# Fitting a helical minibinder to a VLRF1 domain

The binder covered a patch made of an exposed loop, a neighbouring helix and the charged residues just beyond it. This surface belonged to an Actinobacteria/chloroflexi VLRF1 release factor domain-containing protein from Glycomycetaceae.

Target sequence: MVRIRPAAGGGANVEVEPERLPKWVANFAARNGGIAAHHAEGDAWTIESNGSSNSGSLNGGTPAGDRGPGRQTAQVRWTLAGGLPAGWLLDDDPRRAAEHLRDYALEPRVIAVLLARKGAYSVGILRDGRITASKTDTAYVQGKTKAGGQSQQRFARRREGQAHAAEKRAKDAVFSVLGNAEFDALVTGGVVDGILEDPRLARLRPAVHFGDIAEPKQHLLTETAYRAIGFRILIA

Starting binder: MKPEAKEFLKQMLELKAKQKGPENIRALRKFFEGSYYIAEANPDASLEELRKMVEEELKKYEKKMSPEAVKEIEKLIDKYLS

A model of the two together, with the target as the first chain:
Amino acid sequence: MVRIRPAAGGGANVEVEPERLPKWVANFAARNGGIAAHHAEGDAWTIESNGSSNSGSLNGGTPAGDRGPGRQTAQVRWTLAGGLPAGWLLDDDPRRAAEHLRDYALEPRVIAVLLARKGAYSVGILRDGRITASKTDTAYVQGKTKAGGQSQQRFARRREGQAHAAEKRAKDAVFSVLGNAEFDALVTGGVVDGILEDPRLARLRPAVHFGDIAEPKQHLLTETAYRAIGFRILIA
Amino acid sequence: MKPEAKEFLKQMLELKAKQKGPENIRALRKFFEGSYYIAEANPDASLEELRKMVEEELKKYEKKMSPEAVKEIEKLIDKYLS
């Protein structure tokens, strides 16, 4: 699946599944007159197109407002690490480089995932895309109750108590699944800062965080892990 | 990096792409990364010097690789770092 969002600089941000990176690069080249160059640039793989040859020759400097895309630059980053592995650019052929990046992203890994939203959570360990340990509790979200008849102050204190209890359960669950586990990366989603403040979890370092998440049901663990091994591409 | 080292590393990527087993693939990745940094850091080293450094790197991971992968790596070392 490809997701496209506007970038702050007037370009576009694209999310590309790892299996699709080579085809995405081929399509980028076809749409933009071929690839002029590609190289490492900081934490990104930068790909420059040739662009259209029909721009900028107009008498009187008339703007080319309805022309197809000119020269474009794509900056490819691996979502999970914020950067790219060593040596993917040894091959001068950008399609081959994309194949190496695809293969690296799909290599077997152990990924820990922690998702939390308003007291609901899901936490798990995924080996090669399959859940091998997990805990999920969405009861706080499902158990919104109509408060019976008493003052707003008692209702507010009861809600605060429920939130504290839910966070404590989440901390205990996360520790039971991740506390002594070995994994290659931790992926987080939603609102996890309160949970990760638990001293038992002090060594957990998220490799990537997704702000917006759906209700953290168990299946979202697998979907989030898969999203994390994809690529983010800034087109400008 | 020396052209021979670059070709060795390109062939290592091809070899790694054909391998199976999570422990084997992880060890091959670490060996590849170490070998890449050796070649990058030593552009003026002789092929014999590079070979020695790469062989020491291989010893760090070979027990976690399949025997078949180790043999293929040794063939690549002989071919390109001689």

The binder's first helix lay against target L90, R96 and H100. Its second helix ran from target P108, past E107 and Y104, to A86 and G87 in the loop. Below, positions up to 82 are the binder's, and higher numbers are the target's.

All structures and effects on binding came from computational prediction, not from experiments. Each variant was built on and compared with the baseline, the best design up to that point.

## Helix 1 and the surface around target H100

The first variant combined L13T and A17P. Binder L13 had rested against target H100, while A17 had grazed D103. The pair was predicted to improve binding and became the baseline. T13 only brushed L89 and P17 had no stable partner, but binder E23 gained a salt bridge to target R127. The benefit may have been indirect, and neither substitution could be credited alone.

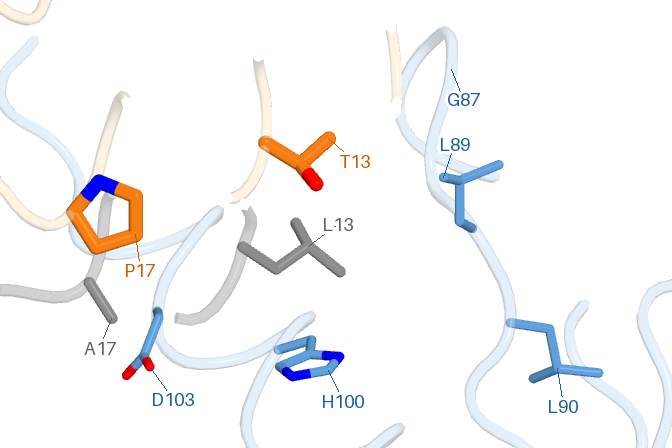
L13T and A17P near target L89, H100 and D103, with old side chains gray, new ones orange and target residues blue. In every panel, a dashed line is a polar contact in that particular model; only those that persist from model to model count as bonds in the text.

Next came K6R and T13Q, replacing a lysine with no lasting contact and the threonine beside L89. Predicted binding improved, and both were carried forward. R6 lay against L89, while Q13 hydrogen-bonded to H100 and the L89 backbone. Glutamine's length and amide group probably let it bridge the target's loop and helix. Binder E14 also regained a salt bridge to R96.

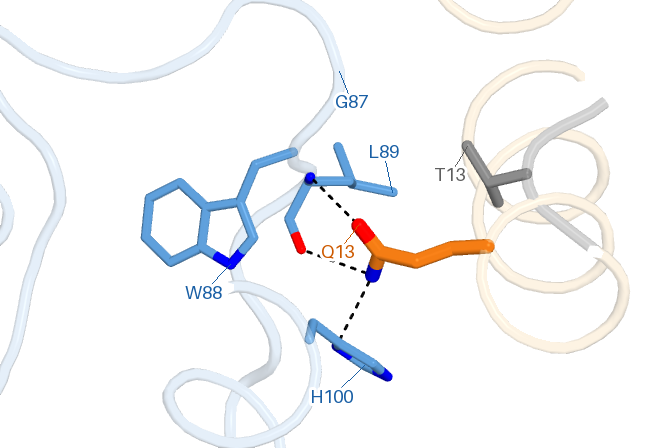
T13Q beside target W88, L89 and H100.

## Helix 4, away from the interface

I77L altered a residue with no regular target contact. Predicted binding was essentially unchanged, and the baseline kept I77. Leucine did not engage the target either, which likely made this exchange of similar hydrophobic side chains neutral.

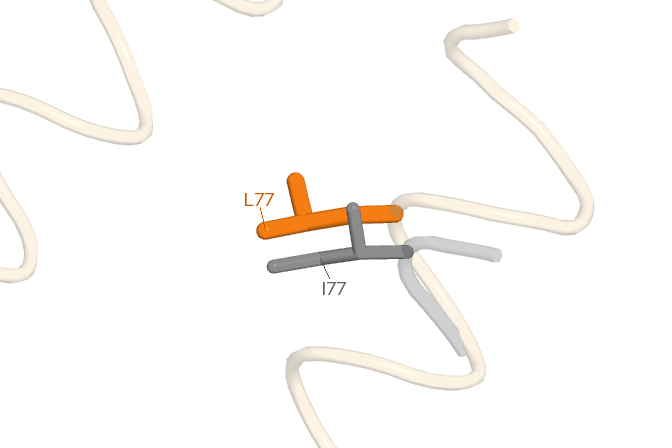
I77L, with no target residue close enough to show.

## Target E107 and the neighbouring loop

Q13K and K16I replaced the bridging glutamine and a lysine salt-bridged to target E107. Together they were predicted to impair binding severely. K13 still hydrogen-bonded to H100 and reached the W88 backbone, while I16 only skimmed E107. Either the new charge at position 13 or the branched side chain at 16 could have been responsible.

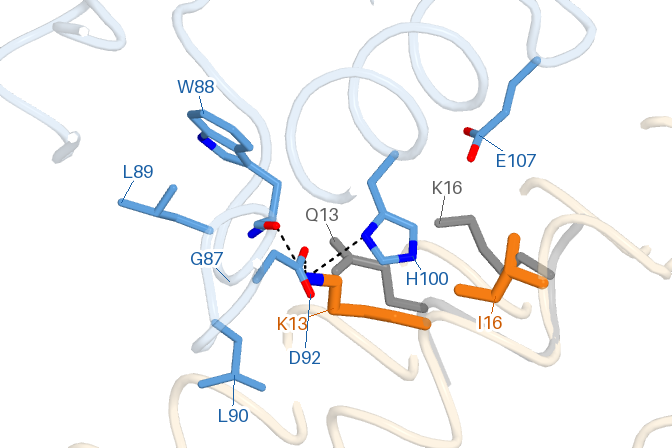
Q13K and K16I with target W88, H100 and E107.

On helix 2, R29K was paired with F32A. R29 had formed salt bridges to E107 and D184, hydrogen-bonded to the P108 backbone and leaned on Y104, while F32 had covered G87. A large loss of binding was predicted. K29 touched E107 without those polar bonds, and A32 fell short of the target. Lysine probably could not reproduce arginine's spread of hydrogen bonds, nor alanine the ring's broad surface.

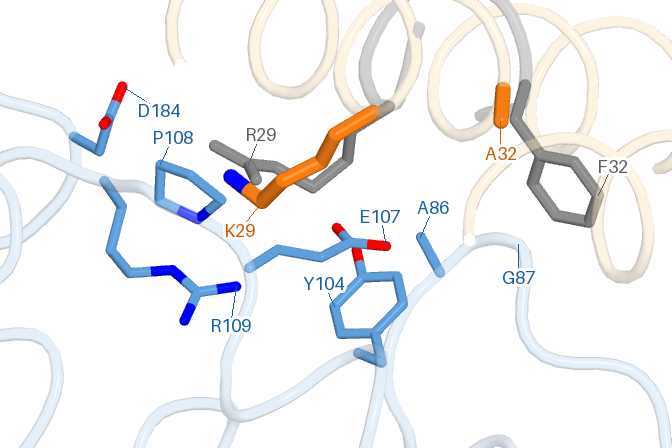
R29K and F32A near target G87, Y104, E107 and D184.

K16R with R29P changed both binder residues that paired with target E107. This variant was predicted to impair binding greatly, and it could not be placed reliably on the target. Proline within helix 2 plausibly distorted the backbone besides removing arginine's contacts, although its effect was not separated from that of K16R.

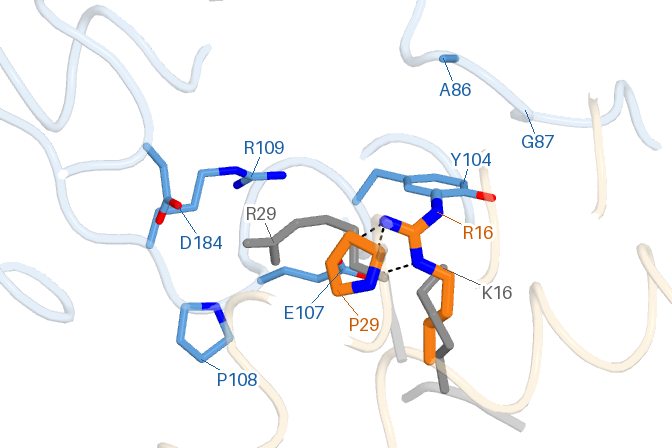
R29P and K16R with target Y104, E107, P108 and D184.

Y36V exchanged a tyrosine that had rested on target L89. Predicted binding fell sharply. Valine made no persistent contact, the binder shifted, and salt bridges to D128 and D184 disappeared. The large ring may have helped to seat the whole helix.

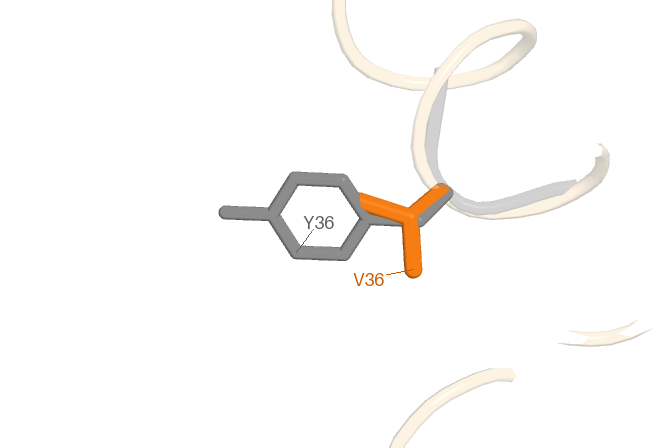
Y36V, with the old binder laid onto the new pose and no target residue close enough to show.

Another variant joined Q13R, at the bridge between L89 and H100, with I25T, where isoleucine had lain against E107 and P108. It was predicted to impair binding strongly. R13 kept the backbone hydrogen bond but lost the one to H100, and T25 retained both neighbours. The missing bond and threonine's smaller nonpolar surface may both have mattered.

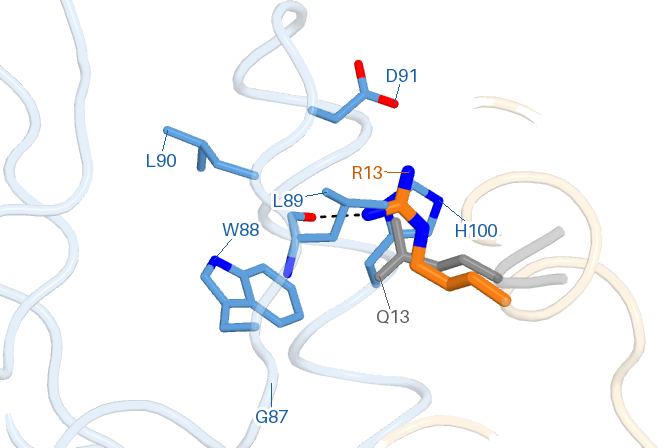
Q13R beside target L89, D91 and H100.

## Charged residues around the target loop

E14Q removed the charge from a glutamate that had paired with target R96 and hydrogen-bonded to H100. The prediction was for much weaker binding. Q14 made only glancing contact with R96. Because the two side chains are similar in size, the lost salt bridge was the likeliest cause.

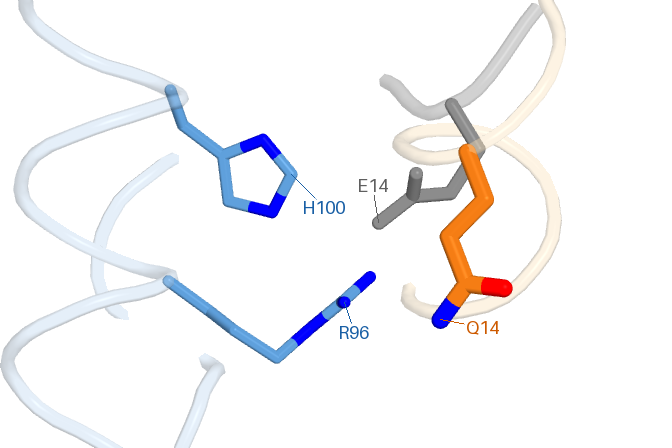
E14Q with target R96 and H100.

R6E reversed the charge of the arginine lying on target L89. This was predicted to impair binding heavily, and no dependable bound arrangement emerged. Glutamate may have covered L89 poorly or been repelled by the loop's acidic residues, but there were no contacts to confirm either idea.

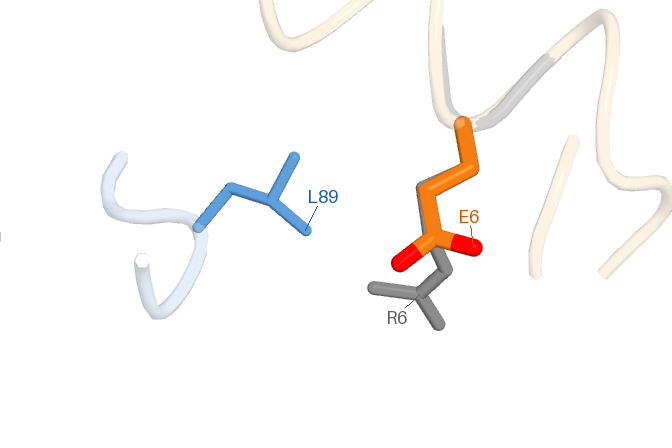
R6E near target L89, with the variant laid onto the earlier design's pose.

E33G removed a side chain that had touched A86 and hydrogen-bonded to Y104. Modelled binding became far weaker. G33 had no firm contact, and binder Y36 came off L89. Glycine's flexibility may also have loosened helix 2.

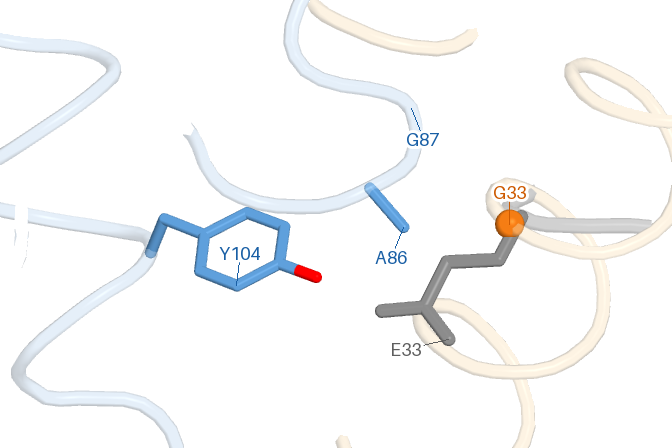
E33G near target A86, G87 and Y104.

## Helix 1 opposite target H100 and E107

Q13L and A39V changed the glutamine bonded to L89 and H100, along with an alanine that had no target partner. They were predicted to impair binding. L13 lay against H100 without hydrogen bonds, and V39 stayed out of contact, suggesting that hydrophobic contact did not make up for the amide.

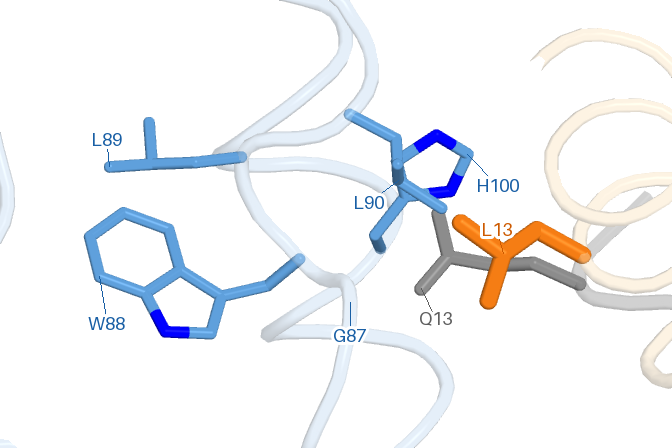
Q13L beside target L89, L90 and H100.

The same glutamine was changed by Q13E, together with P22V at a proline resting on target P108. Predicted binding declined. V22 kept that contact and added R127, but E13 merely grazed W88, L89 and H100. Unlike glutamine, charged glutamate cannot donate a hydrogen bond to a backbone carbonyl, which may explain the looser fit.

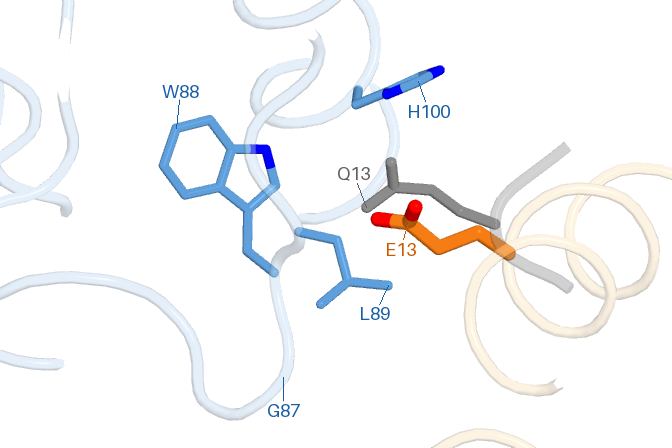
Q13E with target W88, L89 and H100.

Q13M was combined with K30R, replacing the bridging amide and a lysine that had just reached D184. The combination was predicted to impair binding. R30 gained a salt bridge to D184, while M13 touched L89 and H100 without hydrogen-bonding to either. That loss apparently outweighed any benefit from the new charge pair.

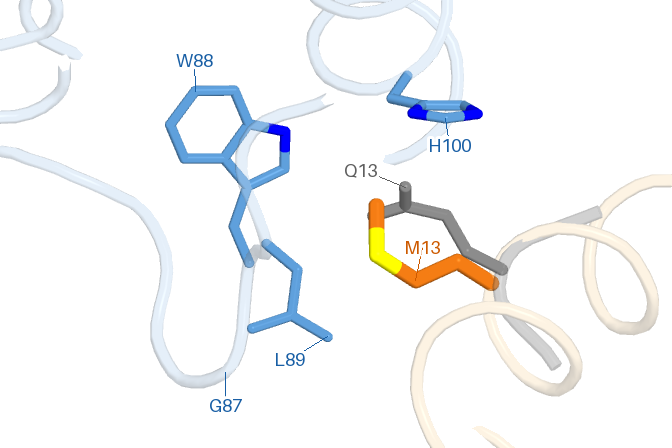
Q13M near target L89 and H100.

K16E reversed the charge of the lysine paired with target E107. A steep drop in binding was predicted, with no trustworthy placement of the binder. Repulsion between the two glutamates was a reasonable explanation.

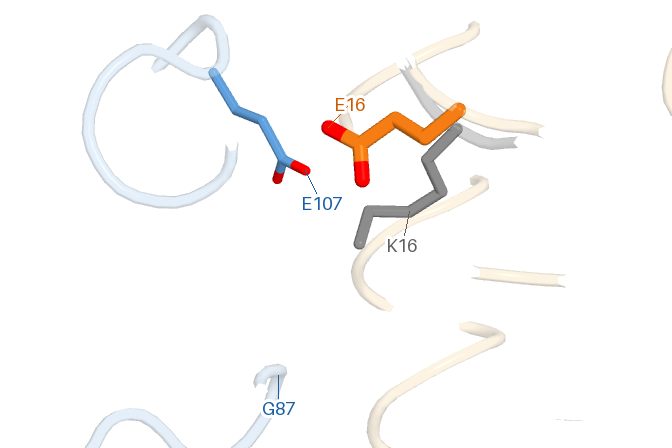
K16E near target G87 and E107, with the variant laid onto the earlier design's pose.

Q13N and E23D shortened two side chains, the first bonded to L89 and H100 and the second without a consistent partner. They were predicted to impair binding substantially. N13 only brushed G87 and L89, and D23 remained unengaged. Asparagine kept the amide but was probably too short to span loop and helix.

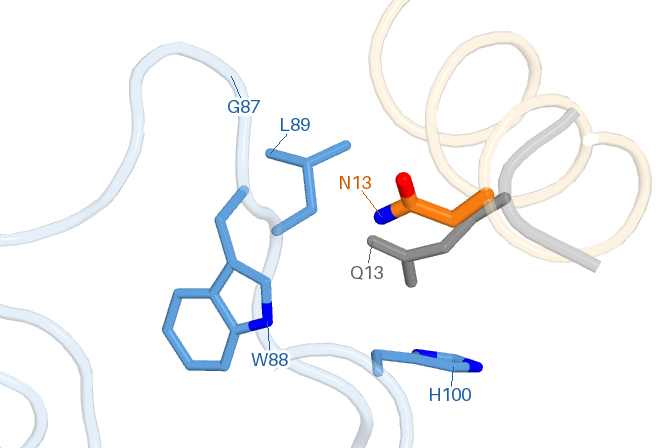
Q13N with target G87, L89 and H100.

K16L put a nonpolar side chain in place of the lysine salt-bridged to E107. It was predicted to improve binding and became the baseline. L16 scarcely met E107, but the binder shifted: K10 and F32 settled against L90, and Q13 moved its backbone hydrogen bond from L89 to W88. The gain seemed to come from this reseating. The lysine's salt bridge was thus dispensable, so its loss alone was unlikely to explain the earlier K16I and K16E variants.

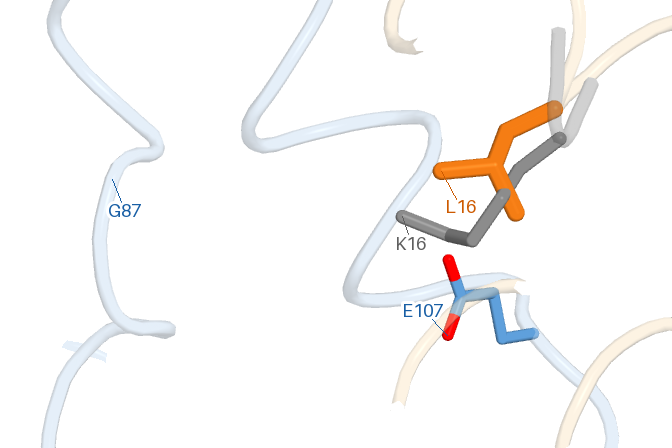
K16L near target G87 and E107.

## The interface as a whole

The best design carried K6R, L13Q (by way of threonine), K16L and A17P. It was predicted to bind far better than the starting binder, with a confidently modelled interface.

Final binder: MKPEAREFLKQMQELLPKQKGPENIRALRKFFEGSYYIAEANPDASLEELRKMVEEELKKYEKKMSPEAVKEIEKLIDKYLS

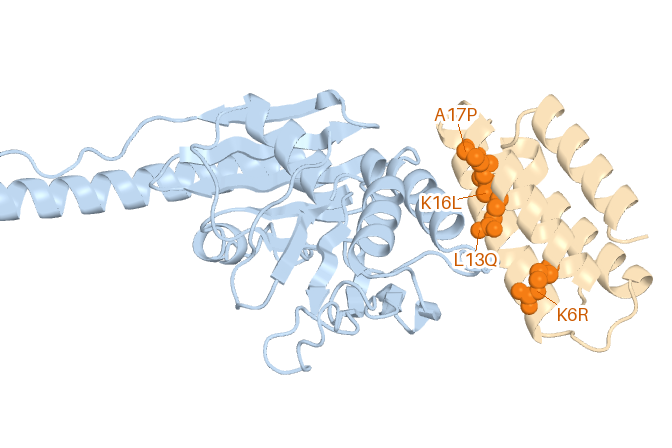
The final complex, with the target pale blue, the binder pale orange and side chains that differ from the start as orange spheres.

On helix 1, the predictions favored glutamine at position 13, linking target H100 to the loop backbone, although every substitution there came with a second one. They also favored a negative charge at 14 opposite R96, leucine at 16 beside E107, and arginine over glutamate at 6. P17 lay against D103 but was never tested alone.

On helix 2, the favored designs kept aromatic rings at 32 and 36 over the loop around G87, glutamate at 33 against A86, isoleucine at 25 on P108, and arginine at 29 between Y104 and E107. Of these, only positions 33 and 36 were tested singly.

The predictions argued against acidic residues at 6 or 16, neutralizing E14, shrinking the aromatic side chains, and placing glycine or proline in the middle of helix 2.